# Designing a minibinder for the immunity protein CdiI

The target is the bacterial immunity protein CdiI.

Target sequence: MNMEEILNPVEIAIDNEDSDDGFFSVGFILNFDVDQVPHNIGLCRDAYENPDSIYVEPDDQIYGFRTRNASFTVNELILTISLHDENKFYWDGSKSVRIKLDPKKKDDAVACLRRIFDLQP

Starting binder sequence: SIEFPSYDRPFFRAKKKIFEALMELLEREKGSPDVDEELLEKIEEYIEKVAERLEEIREEREEEEKQ

Predicted complex (target, then binder):
């Protein structure tokens, strides 16, 4: 029933600073209207402590999950994140989300996402 | 399934980055010549929610360290 739409972040938070630390995160801040979920989507990976999984948190930790089987693609400015395991996004039960990237941040966001999605068993 | 403690780095560090980005967004909107007062209030309320969650995570870590 849900129609997949392209989310337009008002801000993108990127943590790709310290390769020795092994922690990478991208946060998409989307909106602030109480009735419009999700308000943000965070993704992160701790390559030292949990190298085989991504932690995904839309809005609140009660909706968060770890996934060992997910991927992303970028076509021009459209990022698609896809879940390939039992996890679903809480707001519509979908297995994918599409996000328009700010052209000024696209390269930095993609570089960080590559480190987040580079899962090591 | 494995339980994730509230002080795991994903819960704290990633959320802190989002908090910092929200603060930068708030400052940018306050400086706008076409200030939207309703938007500012919504951003401030959301920042307070994130800050409260960050403080809860910090307190949970301190309690666990005392044990």
């Amino acid at each position: 029933m849900n129609m997949e739409e392209i989310l337009n972040p008002v801000e993108i938070a990127i943590d790709n600073e310290d390769s020795d630390d092994g922690f990478f995160s991208v946060g998409f801040i989307l909106n602030f209207d109480v009735d419009q979920v999700p308000h943000n989507i965070g993704l992160c990976r701790d390559a030292y402590e949990n190298p085989d999984s991504i932690y995904v948190e839309p809005d609140d930790q009660i909706y968060g999950f770890r996934t060992r089987n997910a991927s992303f693609t970028v076509n021009e400015l459209i990022l698609t994140i896809s879940l390939h395991d039992e996890n679903k996004f809480y707001w519509d039960g979908s297995k994918s989300v599409r996000i328009k990237l700010d052209p000024k941040k696209k390269d930095d966001a993609v570089a960080c996402l590559r480190r987040i999605f580079d899962l090591q068993p | 399934s494995i339980e994730f403690p509230s002080y795991d780095r994903p819960f704290f560090r990633a959320k802190k980055k989002i908090f910092e980005a929200l603060m930068e967004l708030l400052e940018r909107e306050k400086g706008s010549p076409d200030v939207d007062e309703e938007l500012l209030e919504k951003i401030e309320e959301y920042i307070e929610k994130v800050a409260e969650r960050l403080e809860e995570i910090r307190e949970e870590r301190e309690e666990e360290e005392k044990q």

Every complex here is a computed model, and every binding outcome is a prediction drawn from it, not a measurement.

## The first helix and the target's Phe32

What happens when the binder's arginine 9 goes to valine, phenylalanine 11 to leucine, arginine 13 to threonine and isoleucine 43 to valine?

The variant scores far below the starting design, our first incumbent, and cannot be placed reliably on the target. The arginines had paired with target Asp15, Asp21 and Asp46, so losing both charges may hurt.

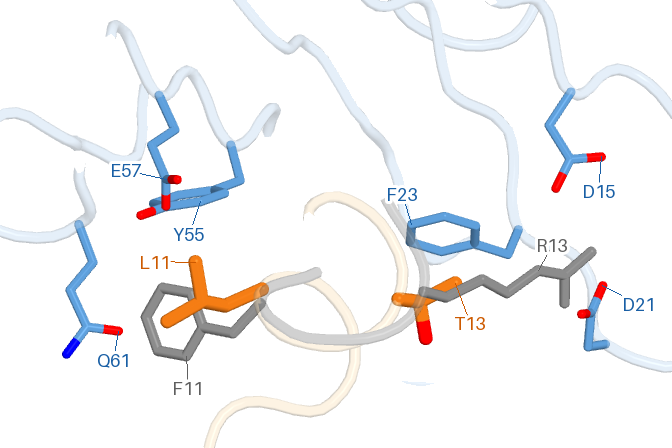
Phenylalanine 11 to leucine and arginine 13 to threonine near target Tyr55 and Asp21, with old side chains gray, new ones orange and target residues blue. Only one of the repeated predictions is pictured each time, with dashes for its possible hydrogen bonds; some don't hold up in repeat predictions, and the text doesn't count them.

What about phenylalanine 11 to tyrosine, leucine 22 to arginine and lysine 42 to glutamate?

This scores far below the incumbent, with no dependable model. Arg22 probably brings charge onto the target's greasy Ile29 and Phe32, while Glu42 could repel target Asp33, formerly a salt-bridge partner.

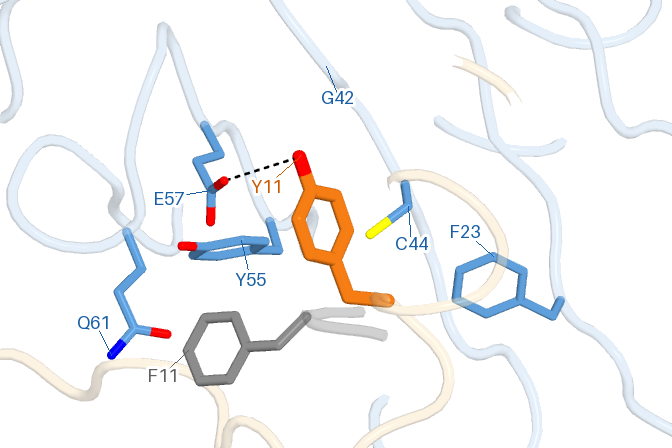
Phenylalanine 11 to tyrosine near target Tyr55, Glu57 and Gln61.

How do arginine 9 to alanine, arginine 13 to histidine and isoleucine 43 to leucine fare?

They score far below the incumbent. His13 hydrogen-bonds to target Asp15 and Leu43 still meets target Phe32, but the arginines' salt bridges vanish. A new bridge from binder Lys17 to Asp15 apparently cannot compensate.

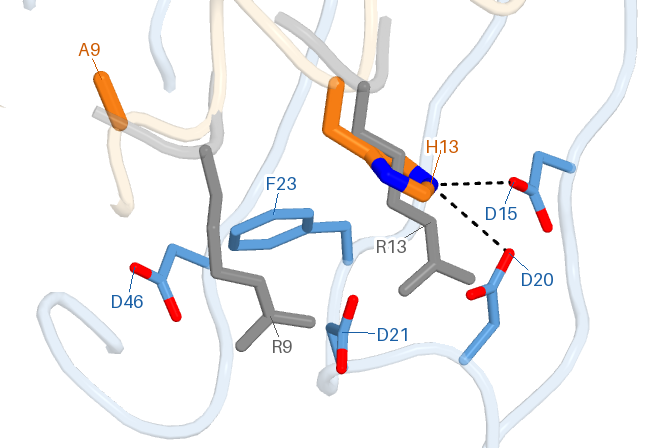
Arginine 13 to histidine and arginine 9 to alanine near target Asp15, Asp21 and Asp46.

And leucine 22 to phenylalanine, tyrosine 46 to aspartate and arginine 53 to alanine?

The result scores far below the incumbent, its placement uncertain. Tyr46 had rested against target Phe32 and His39 and hydrogen-bonded to Asn40, a reach aspartate lacks. Alanine cannot keep Arg53's bond to target Gln61.

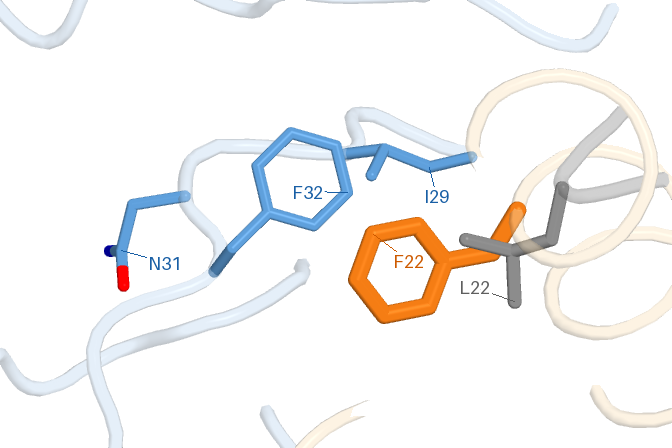
Leucine 22 to phenylalanine beside target Ile29 and Phe32.

## Around the target's Cys44 and Tyr55

What comes of tyrosine 7 to threonine, arginine 9 to lysine, alanine 14 to tryptophan and lysine 42 to methionine?

The variant scores above the incumbent and replaces it, carrying all four mutations forward. Ala14 touched only target Cys44, whereas Trp14 also covers Gly27, Gly42 and Glu57. Glycines leave room for a broad ring, a plausible but unisolated source of the gain. Lys9 keeps the bridge to target Asp46, Met42 loses the one to Asp33, and position 7 still makes no lasting contact.

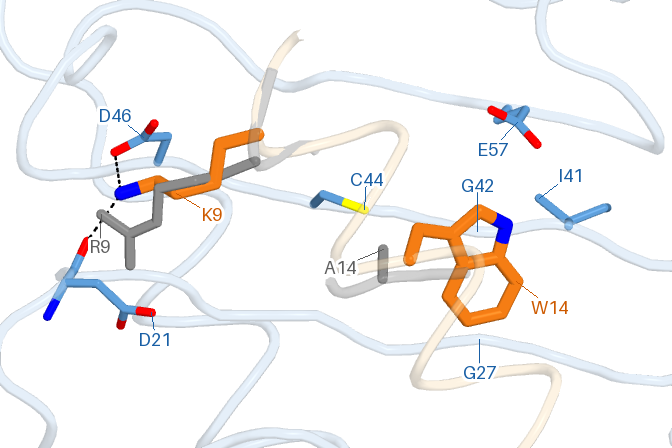
Alanine 14 to tryptophan and arginine 9 to lysine near target Gly27, Gly42, Cys44 and Asp46.

What follows from lysine 15 to glutamate, alanine 21 to leucine and tyrosine 46 to serine?

This scores far below the incumbent and yields no trustworthy arrangement. Lys15 had paired with target Glu57, which glutamate would likely repel, and serine lacks the ring that lay against target Phe32.

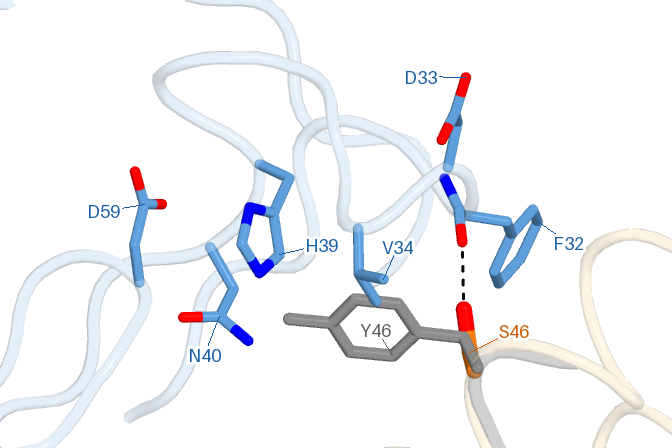
Tyrosine 46 to serine near target Phe32, His39 and Asn40.

How about phenylalanine 4 to tyrosine, lysine 17 to isoleucine and isoleucine 43 to threonine?

The variant scores far below the incumbent, again without a convincing fit. Isoleucine cannot reproduce Lys17's hydrogen bond to the backbone of target Ile14, and threonine presumably offers target Phe32 less nonpolar surface.

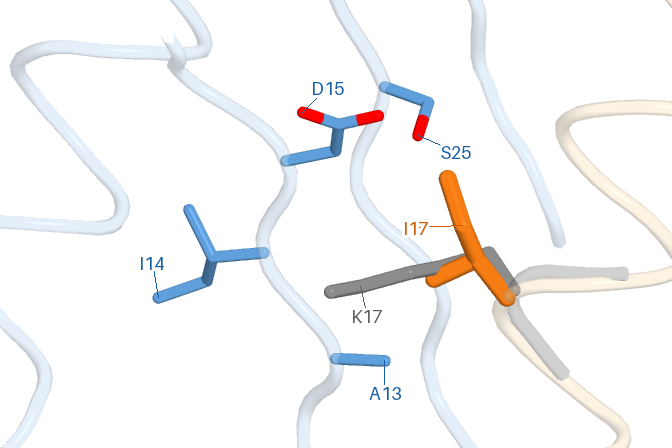
Lysine 17 to isoleucine near target Ala13, Ile14 and Asp15.

Where do phenylalanine 4 to tyrosine, serine 6 to leucine and tryptophan 14 to glycine lead?

Together they score far below the incumbent. Tyr4 adds contacts with target Tyr55 and Arg66, and Leu6 only grazes Gln61. Gly14 abandons everything the tryptophan covered and may loosen the helix, making it the likeliest cause.

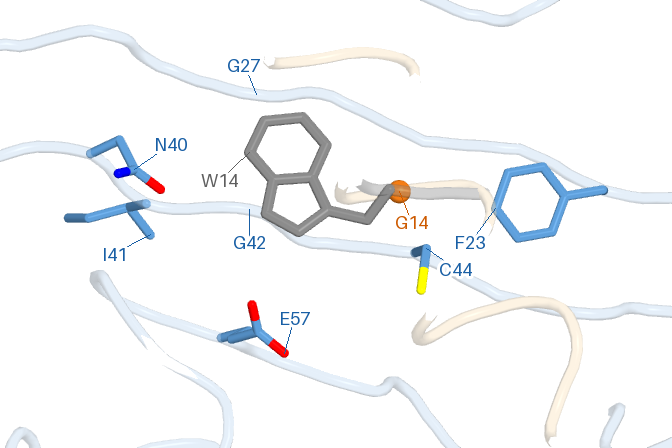
Tryptophan 14 to glycine over target Gly27, Gly42, Cys44 and Glu57.

What is the effect of proline 10 to aspartate, phenylalanine 11 to histidine and methionine 42 to lysine?

This variant scores above the incumbent, and all three mutations are kept. Asp10 gives up proline's contact with target Phe23 but pairs with Arg66, despite the like charge of nearby Asp46. His11 retains the packing on target Tyr55 and Gln61 and adds a hydrogen bond to Glu57. Lys42 restores the bridge to target Asp33, and the binder's opening loop gains contacts with Asn50, Arg66 and Arg68. Any of these could contribute.

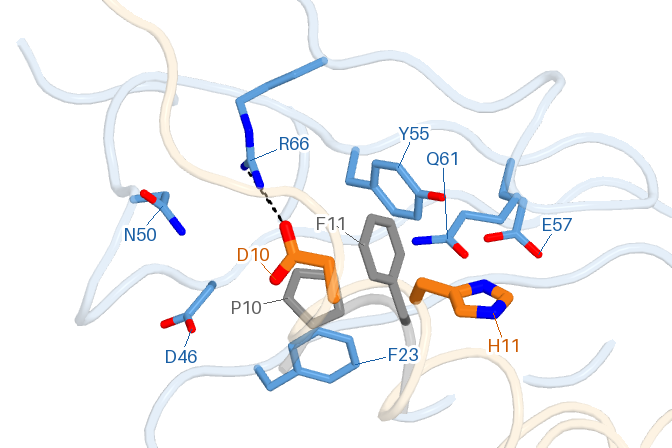
Proline 10 to aspartate and phenylalanine 11 to histidine near target Tyr55, Glu57 and Arg66.

## Near the target's Asp15 and Glu11

What changes with threonine 7 to leucine, arginine 13 to tyrosine, lysine 17 to histidine and lysine 49 to asparagine?

The variant scores about level with the incumbent, which stays. Salt bridges to target Asp15, Asp20, Asp46 and Asp60 disappear, as does Thr7's contact with Tyr55. However, Tyr13 spreads over target Phe23, Ser25 and Cys44 and bonds to Asp15, while His17 bonds to Ser25. Rings with polar groups seem able to stand in for charge here.

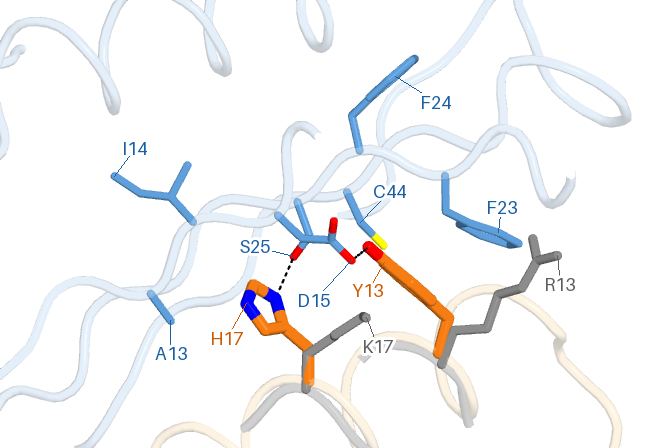
Arginine 13 to tyrosine and lysine 17 to histidine near target Asp15, Phe23 and Ser25.

How does the binder respond to lysine 17 to glutamine, alanine 21 to histidine and arginine 28 to isoleucine?

It scores below the incumbent. Gln17 loses the bridges to target Asp15 and Asp20, and Ile28 lets go of target Glu11 and the Val10 backbone. His21's new hydrogen bond to Asp15 seems insufficient repayment.

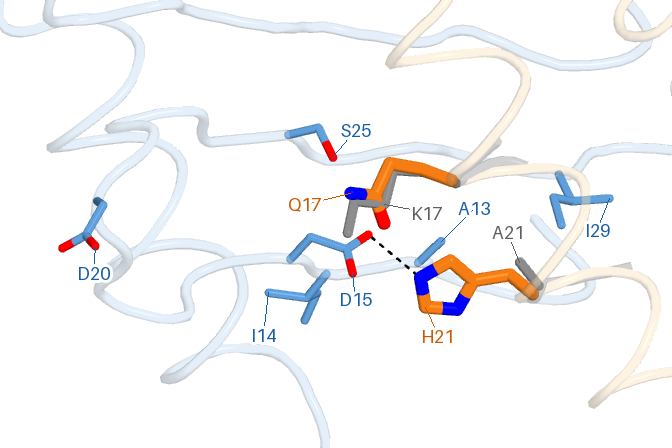
Lysine 17 to glutamine and alanine 21 to histidine near target Ala13, Asp15 and Asp20.

What results from phenylalanine 4 to aspartate, aspartate 8 to histidine and leucine 25 to asparagine?

The variant scores far below the incumbent, and the binder shifts position. His8 still bonds to target Gln61, but Asp4 loses the packing against Arg66 and Arg68. Asn25 trades target Phe32 for hydrogen bonds to Val10 and Glu11, probably a poor exchange for nonpolar contact.

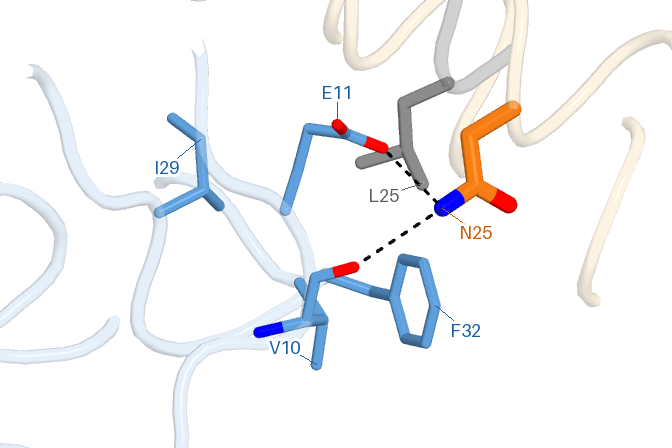
Leucine 25 to asparagine near target Val10, Glu11 and Phe32.

And aspartate 8 to arginine, lysine 17 to glycine and isoleucine 18 to asparagine?

These score below the incumbent. Arg8 drops the bond to target Gln61, Gly17 forfeits lysine's salt bridges, and Asn18 only brushes target Ile29 and Asn40, where isoleucine packed. New bridges from binder Lys9 apparently do not cover the losses.

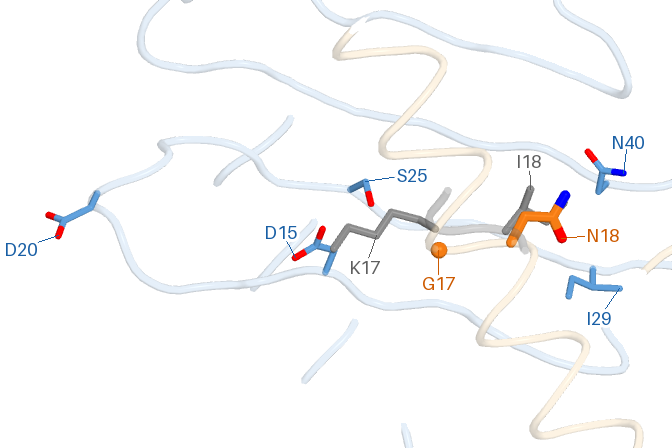
Lysine 17 to glycine and isoleucine 18 to asparagine near target Asp15, Ile29 and Asn40.

## Along both helices

What do lysine 9 to leucine, lysine 17 to glycine, isoleucine 43 to valine and arginine 53 to alanine do?

The combination scores far below the incumbent. Val43 still reaches target Phe32, but the other mutations remove links to target Glu49, Asp15, Asp20 and Gln61, and the binder's loop loses contacts. The damage may be cumulative.

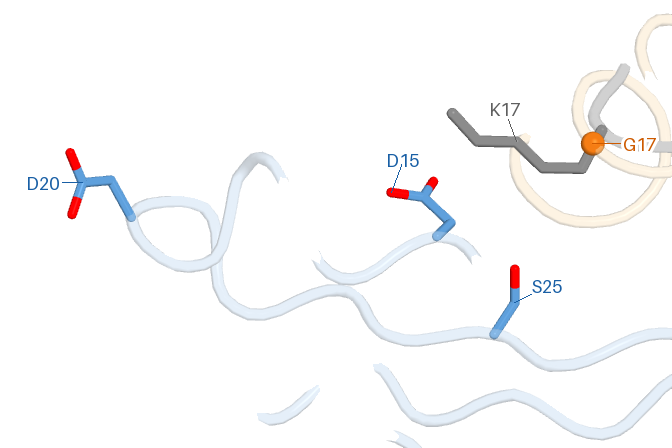
Lysine 17 to glycine near target Asp15, Asp20 and Ser25.

How about arginine 13 to glutamine, alanine 21 to glutamine, leucine 25 to isoleucine and arginine 53 to phenylalanine?

This scores far below the incumbent. Gln21 and Ile25 add packing, but Gln13 loses the bridge to target Asp46, and Phe53 touches target Gln61 without hydrogen-bonding. The contacts only partly explain so large a drop.

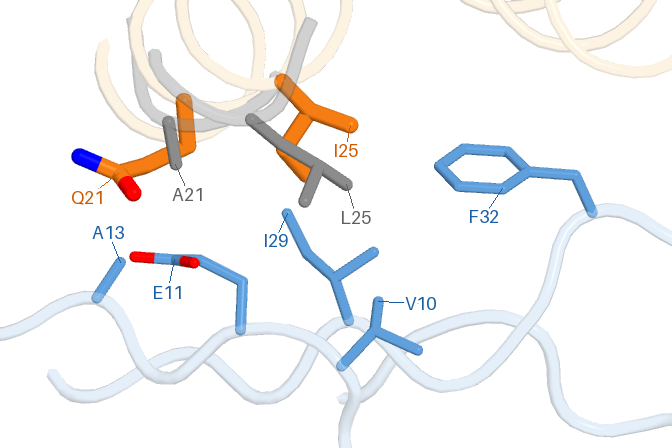
Leucine 25 to isoleucine and alanine 21 to glutamine near target Ala13, Ile29 and Phe32.

What happens with histidine 11 to asparagine, arginine 28 to isoleucine, lysine 42 to isoleucine and tyrosine 46 to leucine?

The variant scores far below the incumbent. Asn11 keeps the bond to target Glu57 but loses the packing on Tyr55 and Gln61. Ile42 and Leu46 still touch target Phe32, yet polar links to Glu11, Asp33 and Asn40 are gone, suggesting that greasy contact alone is insufficient.

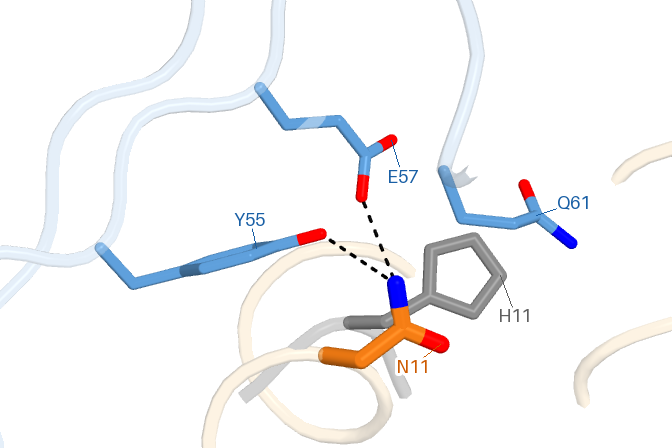
Histidine 11 to asparagine near target Tyr55, Glu57 and Gln61.

What of aspartate 8 to glutamate, lysine 9 to glutamate, aspartate 10 to alanine and lysine 49 to tyrosine?

It scores roughly even with the incumbent, which is retained. Bridges to target Glu49 and Arg66 go, and Glu8 scarcely meets Gln61. However, Ala10 removes the like charge beside target Asp46, and Tyr49 replaces the bridge to Asp60 with a hydrogen bond. Gains and losses may cancel.

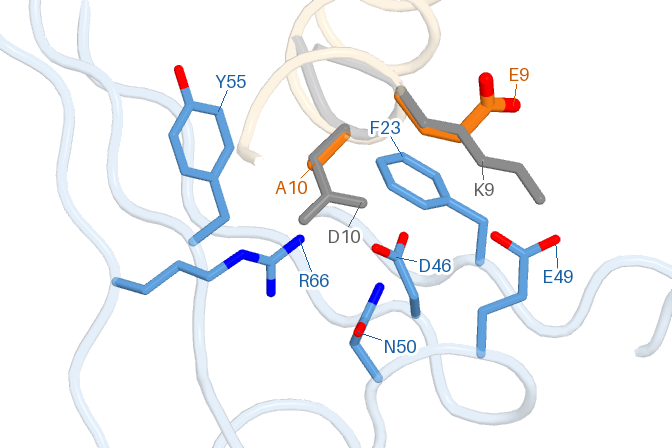
Aspartate 10 to alanine and lysine 9 to glutamate near target Asp46, Glu49 and Arg66.

## What the target wants

The best design carries Thr7, Lys9, Asp10, His11 and Trp14. It scores far above the start, with a confidently modelled interface.

Final binder sequence: SIEFPSTDKDHFRWKKKIFEALMELLEREKGSPDVDEELLEKIEEYIEKVAERLEEIREEREEEEKQ

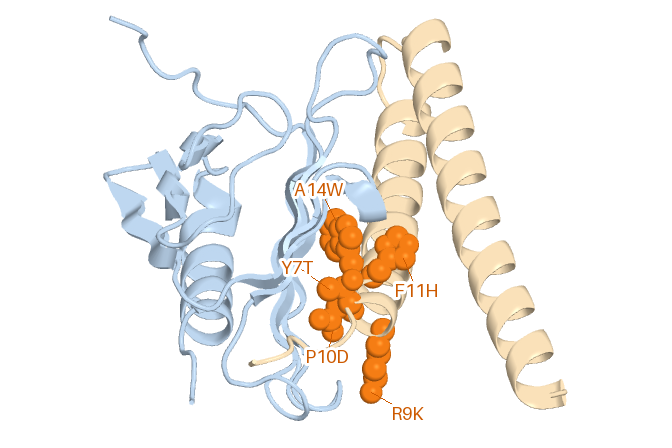
The final complex, with the target pale blue, the binder pale orange and side chains that differ from the start as orange spheres.

Because mutations came in groups, each preference is an inference. The predictions favor tryptophan at binder position 14, over target Gly27, Gly42 and Cys44, and histidine at 11, where it can both pack on Tyr55 and bond to Glu57. They favor nonpolar Ile18, Leu22, Leu25 and Ile43 around target Ile29 and Phe32, with Tyr46 adding a bond to Asn40 and Ala21 staying small.

Around this core, they favor binder Lys15, Arg28 and Lys42 opposite target Glu57, Glu11 and Asp33, and Arg53 bonding to Gln61. Positions 13 and 17 suit positive side chains, though tyrosine and histidine together appear tolerated. Positions 7 to 10 and 49 look more forgiving.

The predictions argue against shrinking Trp14 or Tyr46, putting polar residues in the nonpolar cluster, placing acids at 15 or 42, and removing several salt bridges without replacement contacts.